The target is an SDR-like Ig domain-containing protein from an unclassified Microbacterium, and the sequence here may cover just one domain of it. The site lies across a set of beta strands and their adjoining loops.

Target sequence: MVGVTSITGPTPGGQLTVGDVATLKGTWDATAANPQPGEAFTIGLPAQFDFPEAITFPLWGVDDNGDPISYGTCITDPATSVATCTLSDAVAGRIDISGTWEFDIEAVEATELKAVEFDLNGAKVPRCGPAPVSRSRGRRRW

The binder is a nanobody of 112 residues, which starts as: EVQLVESGGGLVQAGGSLRLSCVASGIDIDDSWMAWYRQPPGNERDWVATIVPGKTYYADSVKGRFTVSRDNAKNTLYLQMNSLEPEDTATYYCWDFRRDIWGQGTLVTVSS

Co-folded model of the target and the binder:
């Protein structure tokens, strides 16, 4: 199970404009899946967003005691607008594992839609939240 | 820019209490997966506590004495430390799963 929990732009609760970098947060939960090393899941961005660069990042979760552990590796691909997280040997013999993932995304296309559609491991999921608009005003910074 | 800033460390006698704070900026800690670590002088960094949505976890050495919590309105993670022992002397760090970032740490010294 892969899910998006939030999209947060530079101004909390504010509007995104084309050119802004936002934080895309989500979860993964393999409780029912009996995960195997080498299995992968994907996160596909809608047309309004892109990855600003290719990055490699650990797929963090917790072990049975609550100690943080990497269960794999995530790679973002700006050419396809897809992130792929591949499970490592750390998942072998484990059940009920879950964790979180987070990527920077860039607003690249304005829209009047109230929700944009993510492709979460092959499932099309609409997400309500800030959708990019054309920049027309100065942005406040703290 | 994402920052974590720890504070609240100091010198305390054994049996005493301290509350550490970790103020986050550039990220929202609501529903965040975060942890506390500590590094005793001359030693490696050890895991202390983890907070995830709906659950907290503690290292065996601190269970029953330490409590991790968060205040979303202040964007702050806390570590309440009670019944402190000299073995708890360390620099305490907060860590964020999502950004894999650390604060600069806050020193706790527990004297006998």
């Amino acid at each position: 199970m892969v899910g998006v929990t939030s999209i947060t732009g530079p101004t909390p609760g504010g509007q995104l404009t084309v050119g802004d970098v936002a934080t895309l947060k989500g979860t993964w939960d393999a409780t029912a899946a009996n995960p195997q090393p080498g299995e992968a899941f994907t996160i596909g961005l809608p047309a309004q967003f892109d990855f600003p660069e290719a990055i490699t990042f650990p797929l963090w979760g917790v072990d049975d005691n609550g100690d943080p552990i990497s269960y794999g590796t995530c790679i973002t691909d700006p050419a396809t607008s897809v992130a792929t997280c591949t499970l490592s040997d750390a998942v072998a013999g484990r059940i009920d594992i879950s964790g979180t993932w987070e990527f920077d995304i860039e607003a690249v296309e304005a829209t009047e839609l109230k929700a944009v559609e993510f492709d979460l491991n092959g499932a099309k999921v609409p997400r309500c939240g800030p959708a990019p608009v054309s920049r027309s005003r100065g942005r406040r910074r703290w | 820019e994402v920052q974590l800033v720890e504070s609240g460390g100091g010198l305390v006698q054994a049996g005493g209490s301290l509350r550490l704070s970790c103020v986050a900026s550039g990220i929202d800690i609501d529903d965040s997966w975060m942890a506390w670590y500590r590094q005793p002088p001359g030693n490696e960094r050890d895991w202390v506590a983890t907070i995830v949505p709906g659950k907290t976890y503690y290292a065996d050495s601190v269970k029953g004495r330490f409590t991790v919590s968060r205040d979303n309105a202040k964007n702050t993670l806390y570590l309440q430390m009670n019944s402190l022992e000299p073995e708890d002397t360390a620099t305490y760090y907060c860590w964020d799963f999502r950004r894999d970032i650390w604060g600069q740490g806050t020193l706790v010294t527990v004297s006998s």

Residues are numbered sequentially along each chain, without an antibody numbering scheme. Every structure and binding effect described here is a computational prediction, not a measurement. A script picks the mutations, and each mutant is compared with the template it is made from, meaning the best design so far.

The first mutant, R99K, scores level with the starting design. In the binder's CDR3 loop, Arg99 forms salt bridges with the target's Glu102 and Asp104, rests against Glu102 and hydrogen bonds to Thr23. Lysine keeps the positive charge and the salt bridges but gives up the rest, apparently at little cost. The template keeps its arginine.

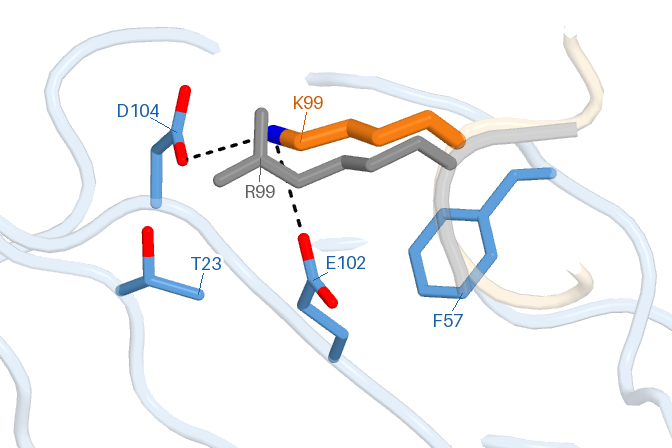
R99K is shown near target Thr23, Glu102 and Asp104, with the old side chain in gray, the new one in orange and the target's residues in blue. The close-ups each come from a single predicted structure, whose polar contacts are dashed; the text goes by what most predictions agree on, which may be fewer bonds.

With D30Q+W33F+F97P, computed binding goes up. In CDR1, Asp30 has no lasting contact, whereas Gln30 makes a backbone hydrogen bond to the target's Lys25. The binder's Trp33 lies against target Gly61, Val62, Gly99 and Thr100. The smaller Phe33 lets go of Gly99 and adds Trp60 and Pro68. In CDR3, Phe97 covers target Trp60, Gly61, Val62 and Pro68, while Pro97 touches only Trp60 and gains a backbone hydrogen bond to it.

Elsewhere, the binder's Asp31 meets target Thr5, its Ser32 hydrogen bonds to target Glu102, and its Tyr57 trades target Asn65 for Val62. One ring may fit this largely nonpolar patch better than two bulky ones sharing it, but no single mutation can take the credit. All three go into the new template.

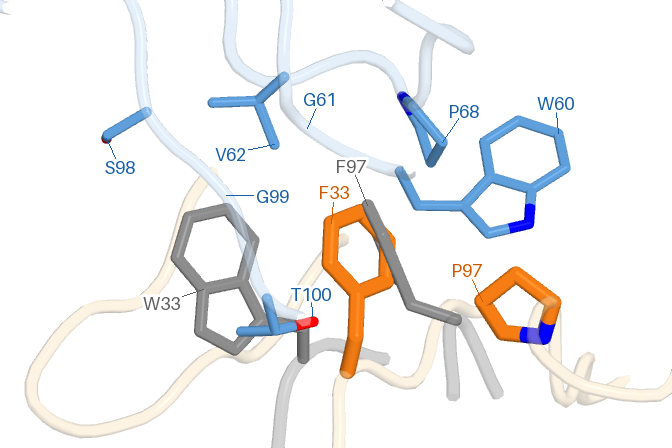
W33F and F97P appear with target residues including Trp60, Gly61, Val62, Pro68 and Thr100.

I29V is predicted to be harmless, with no gain either. Ile29 in CDR1 only grazes the target's Lys25, and valine, one carbon smaller, has no consistent contact. The binder's Asp31 picks up a hydrogen bond to target Ser6, with no net benefit. Position 29 seems to contribute little directly, and the template is unchanged.

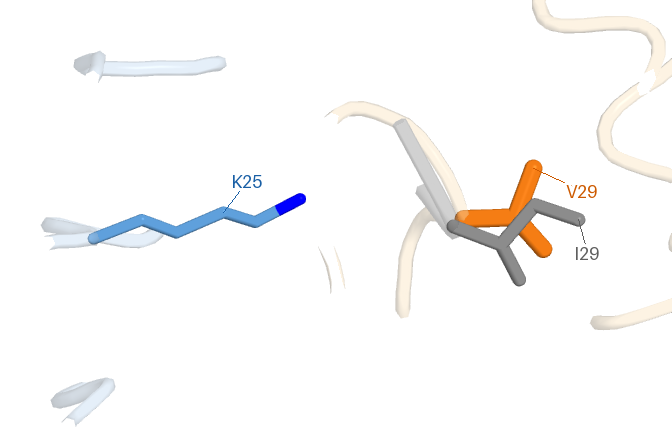
I29V is drawn beside the target's Lys25.

Y57N scores below the template. Tyr57 in CDR2 leans on the target's Val62 and Gly66, but asparagine reaches only Gly66. A short polar amide is probably a poor substitute for a broad ring next to valine's methyl groups. Tyrosine stays.

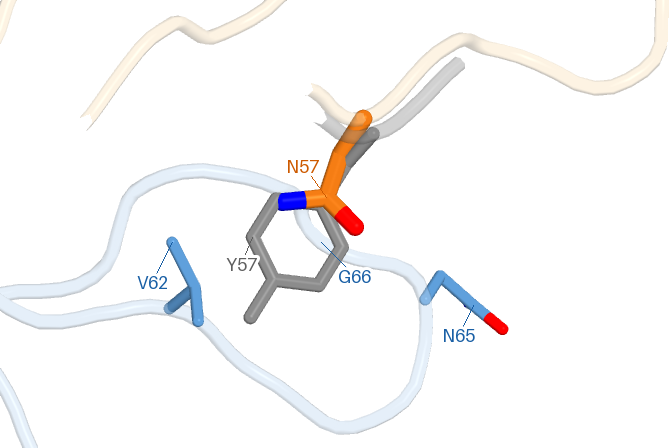
Y57N is shown with target Val62, Asn65 and Gly66.

At the same position, Y57L sends computed binding sharply down. The mutant cannot be placed on the target with confidence, so there are no new contacts to compare with tyrosine's. Leucine is hydrophobic yet fares worse than asparagine, so greasiness alone is not enough. The flat shape or the reach of tyrosine may be what suits target Val62 and Gly66, and the template retains it.

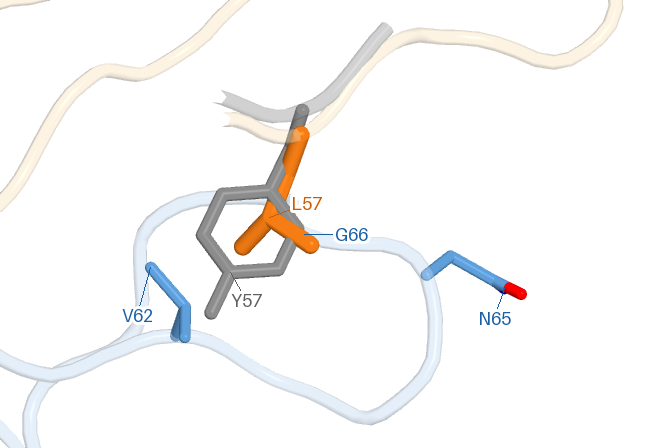
Y57L appears alongside target Val62, Asn65 and Gly66.

F33W, which restores the starting residue, is predicted to be very harmful. Phe33 nestles among the target's Trp60, Gly61, Val62, Pro68 and Thr100, and with tryptophan no reliable arrangement of the complex emerges. Tryptophan does sit at this interface in the starting design, so context matters. Perhaps the fit adopted with Gln30 and Pro97 leaves no room for the larger ring. Phe33 is kept.

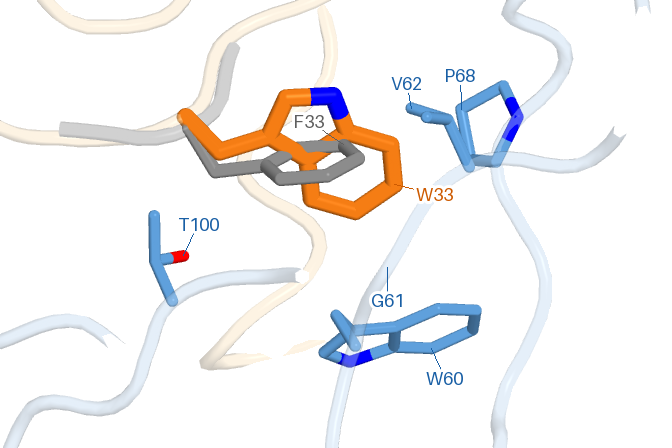
F33W, laid onto the template's pose, is shown with target Trp60, Gly61, Val62, Pro68 and Thr100.

The triple mutant I29D+F33H+T50I scores far below the template. Its placement is uncertain, so only the old contacts offer clues. Aspartate puts a charge where the binder's Ile29 skims target Lys25, and histidine brings a smaller, polar ring to the patch that Phe33 covers. In CDR2, isoleucine lacks the hydroxyl with which Thr50 hydrogen bonds to the backbone of target Gly66. Any of these could be responsible, and none is carried forward.

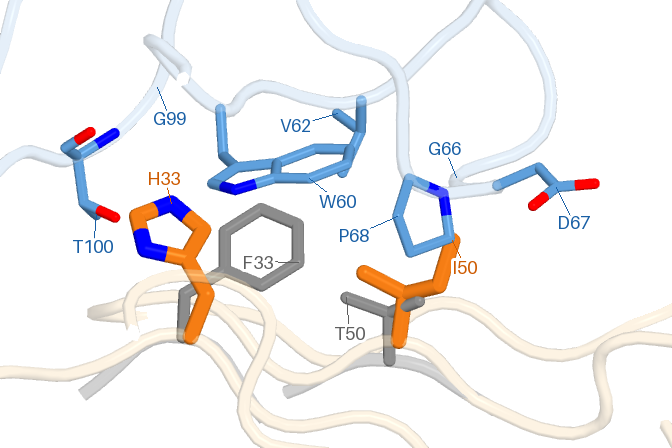
F33H and T50I are overlaid on the template's pose near target Trp60, Val62, Gly66, Asp67 and Pro68.

Computed binding goes down with S32G. Ser32 in CDR1 hydrogen bonds to the target's Lys25 and Glu102, while glycine, with no side chain, hardly reaches either. Losing the hydroxyl is the likely cause, though a floppier loop could add to it. The template keeps serine.

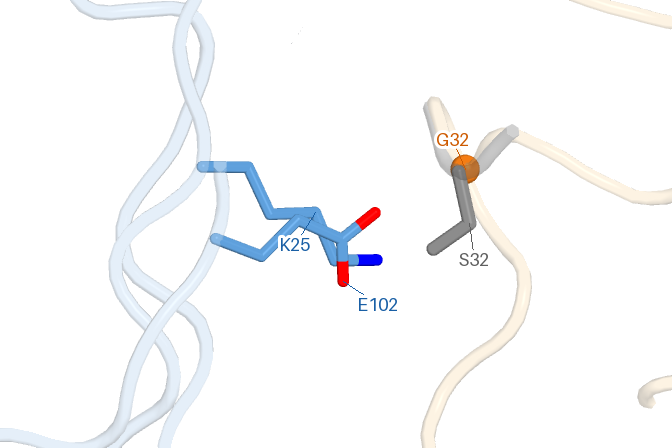
S32G is drawn with the target's Lys25 and Glu102.

D28E leaves computed binding about where it is. Asp28 in CDR1 touches and hydrogen bonds to the target's Thr8, and makes a backbone hydrogen bond to Lys25. The longer glutamate keeps the backbone bond and the packing, loses the hydrogen bond to Thr8 and extends to target Pro12. The gain and loss may cancel, and the mutation is not adopted.

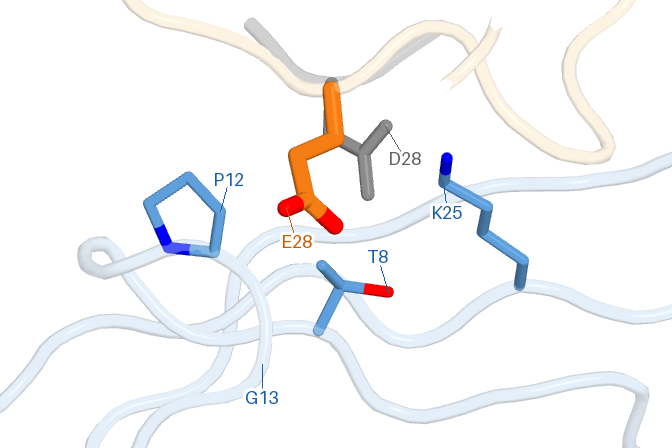
D28E appears with target Thr8, Pro12, Gly13 and Lys25.

A35G is predicted to be strongly harmful. Ala35, at the end of CDR1, makes only glancing contact with the target's Pro68, and the glycine mutant has no trustworthy docked position. So faint a contact does not explain the result. The methyl group may instead support the nanobody's own structure, since glycine tends to destabilize beta strands. Alanine remains.

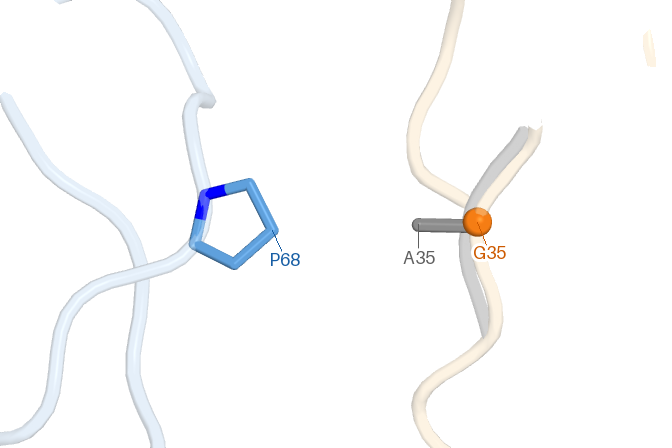
A35G is shown next to the target's Pro68.

S32H scores far below the template. Where the binder's Ser32 bonds to target Lys25 and Glu102, histidine leaves the complex without a dependable model. Histidine can form hydrogen bonds too, so its bulk is the more likely problem. Taken with the glycine mutant, this suggests that the position needs a side chain both small and polar, and Ser32 stays.

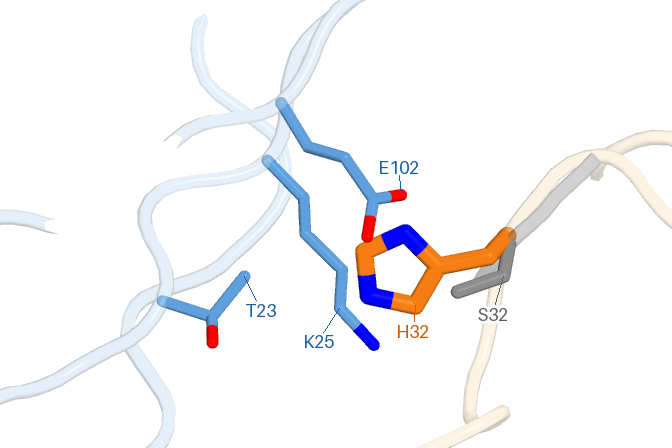
S32H is superimposed on the template's pose, with target Thr23, Lys25 and Glu102.

D28I is predicted to be helpful. Isoleucine gives up aspartate's hydrogen bond to the target's Thr8, lies against Thr8 and Pro12, and preserves the backbone bond to Lys25. The binder's Asp31 also gains a hydrogen bond to target Ser6.

The contacts alone don't explain the improvement, because glutamate has the same partners and the Ser6 bond also appears with I29V, in both cases without benefit. A reasonable inference is that an uncharged, branched side chain suits proline's ring and threonine's methyl group better than either acid does. This mutant becomes the template.

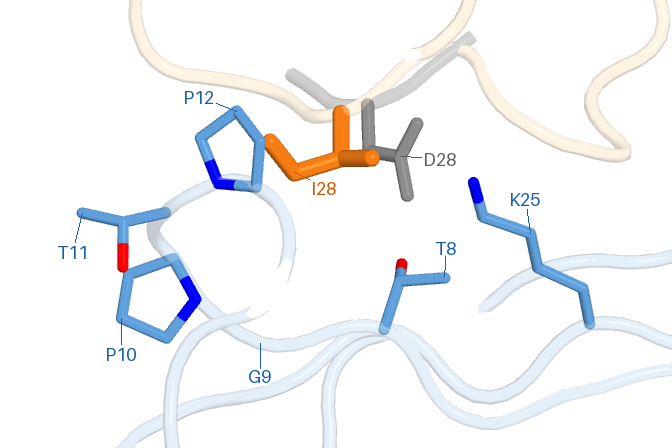
D28I is drawn with the target's stretch from Thr8 to Pro12 and its Lys25.

With R98Y, computed binding goes up. Arg98 in CDR3 hydrogen bonds to the target's Thr23 and lies against Glu102, forming a salt bridge with it. Tyrosine trades the hydrogen bond and salt bridge for broad contact with target Phe57, Trp60, Thr100, Trp101 and Glu102. It also hydrogen bonds to the backbones of Trp60 and Thr100 and to the Thr100 side chain.

Next door, the binder's Arg99 takes up the bond to target Thr23, while Pro97 loses its backbone bond to target Trp60. A ring tipped with a hydroxyl seems well matched to a surface that offers both aromatic residues and available backbone groups. Tyr98 joins the template.

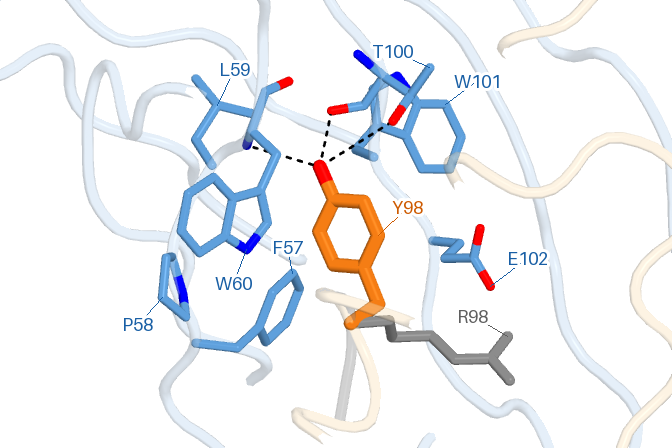
R98Y is shown among target residues including Phe57, Trp60, Thr100, Trp101 and Glu102.

R99H scores about the same as the template. The binder's Arg99 has salt bridges to target Glu102 and Asp104 and a hydrogen bond to Thr23, whereas histidine merely brushes Thr23 and Asp104. Hydrogen bonds from binder Ser32 to target Glu102 and from binder Tyr98 to the side chain of target Thr100 also disappear, while Ile28 gains contact with target Thr11. The contacts would suggest a loss, so these polar links may be worth less than they look, as often happens where water competes for them. Arg99 stays.

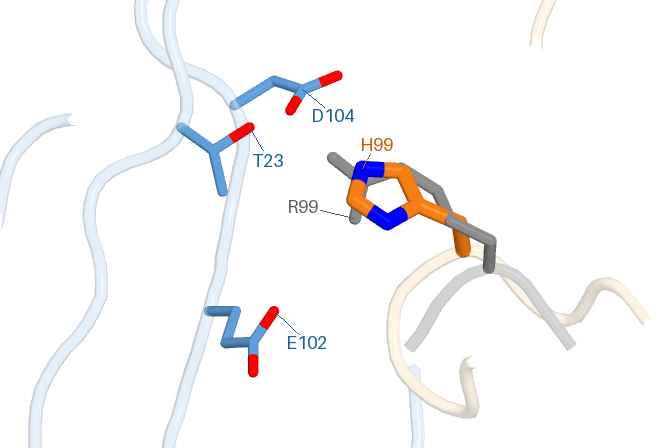
R99H appears with the target's Thr23, Glu102 and Asp104.

For D31S+T50G+Y98H, computed binding goes steeply down. No convincing placement is found, and each mutation alters an existing contact. Serine shortens the binder's Asp31, which touches target Thr5 and bonds to Ser6. Glycine removes the Thr50 hydroxyl that meets the backbone of target Gly66, and histidine lacks the reach of Tyr98. The damage cannot be assigned to any one of them, and all are dropped.

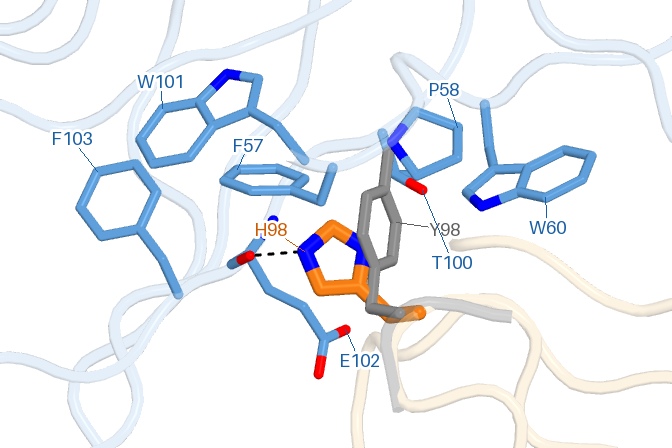
Y98H is drawn with target residues including Phe57, Trp60, Thr100, Trp101 and Glu102.

The best design overall is D28I+D30Q+W33F+F97P+R98Y. It scores far above the starting nanobody, and its interface is predicted with confidence.

Final sequence: EVQLVESGGGLVQAGGSLRLSCVASGIIIQDSFMAWYRQPPGNERDWVATIVPGKTYYADSVKGRFTVSRDNAKNTLYLQMNSLEPEDTATYYCWDPYRDIWGQGTLVTVSS

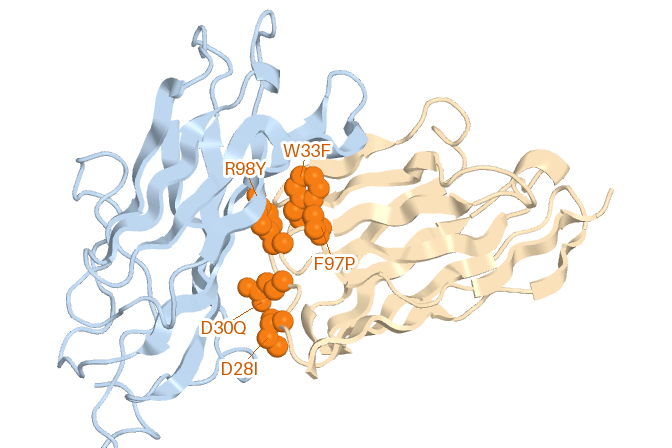
The whole final complex shows the target in pale blue and the binder in pale orange, with side chains that differ from the start as orange spheres.

Against this target, the predictions favor well-sized aromatic rings over the surface around its Trp60, Val62, Pro68 and Thr100. On the binder, that means phenylalanine at 33, tyrosine at 57, and a tyrosine at 98 that both packs and bonds to the target's backbone. The binder's Trp47 and Trp95 add to this cover, though neither is tested by mutation. Gln30 and Pro97 are supported only as a package with Phe33.

In CDR1, the predictions prefer a hydrophobic side chain at 28, facing target Thr8 and Pro12, and a small hydroxyl-bearing one at 32, bonding to target Lys25 and Glu102. Binder position 99 accepts lysine or histidine despite arginine's salt bridges, and 29 accepts valine.

The changes to avoid, as modelled, are tryptophan at 33 once Gln30 and Pro97 are present, asparagine or leucine at 57, glycine or histidine at 32, and glycine at 35. The binder's Asp31 and Thr50 are sensible to keep for their hydrogen bonds, although the evidence for them comes only from combined mutations.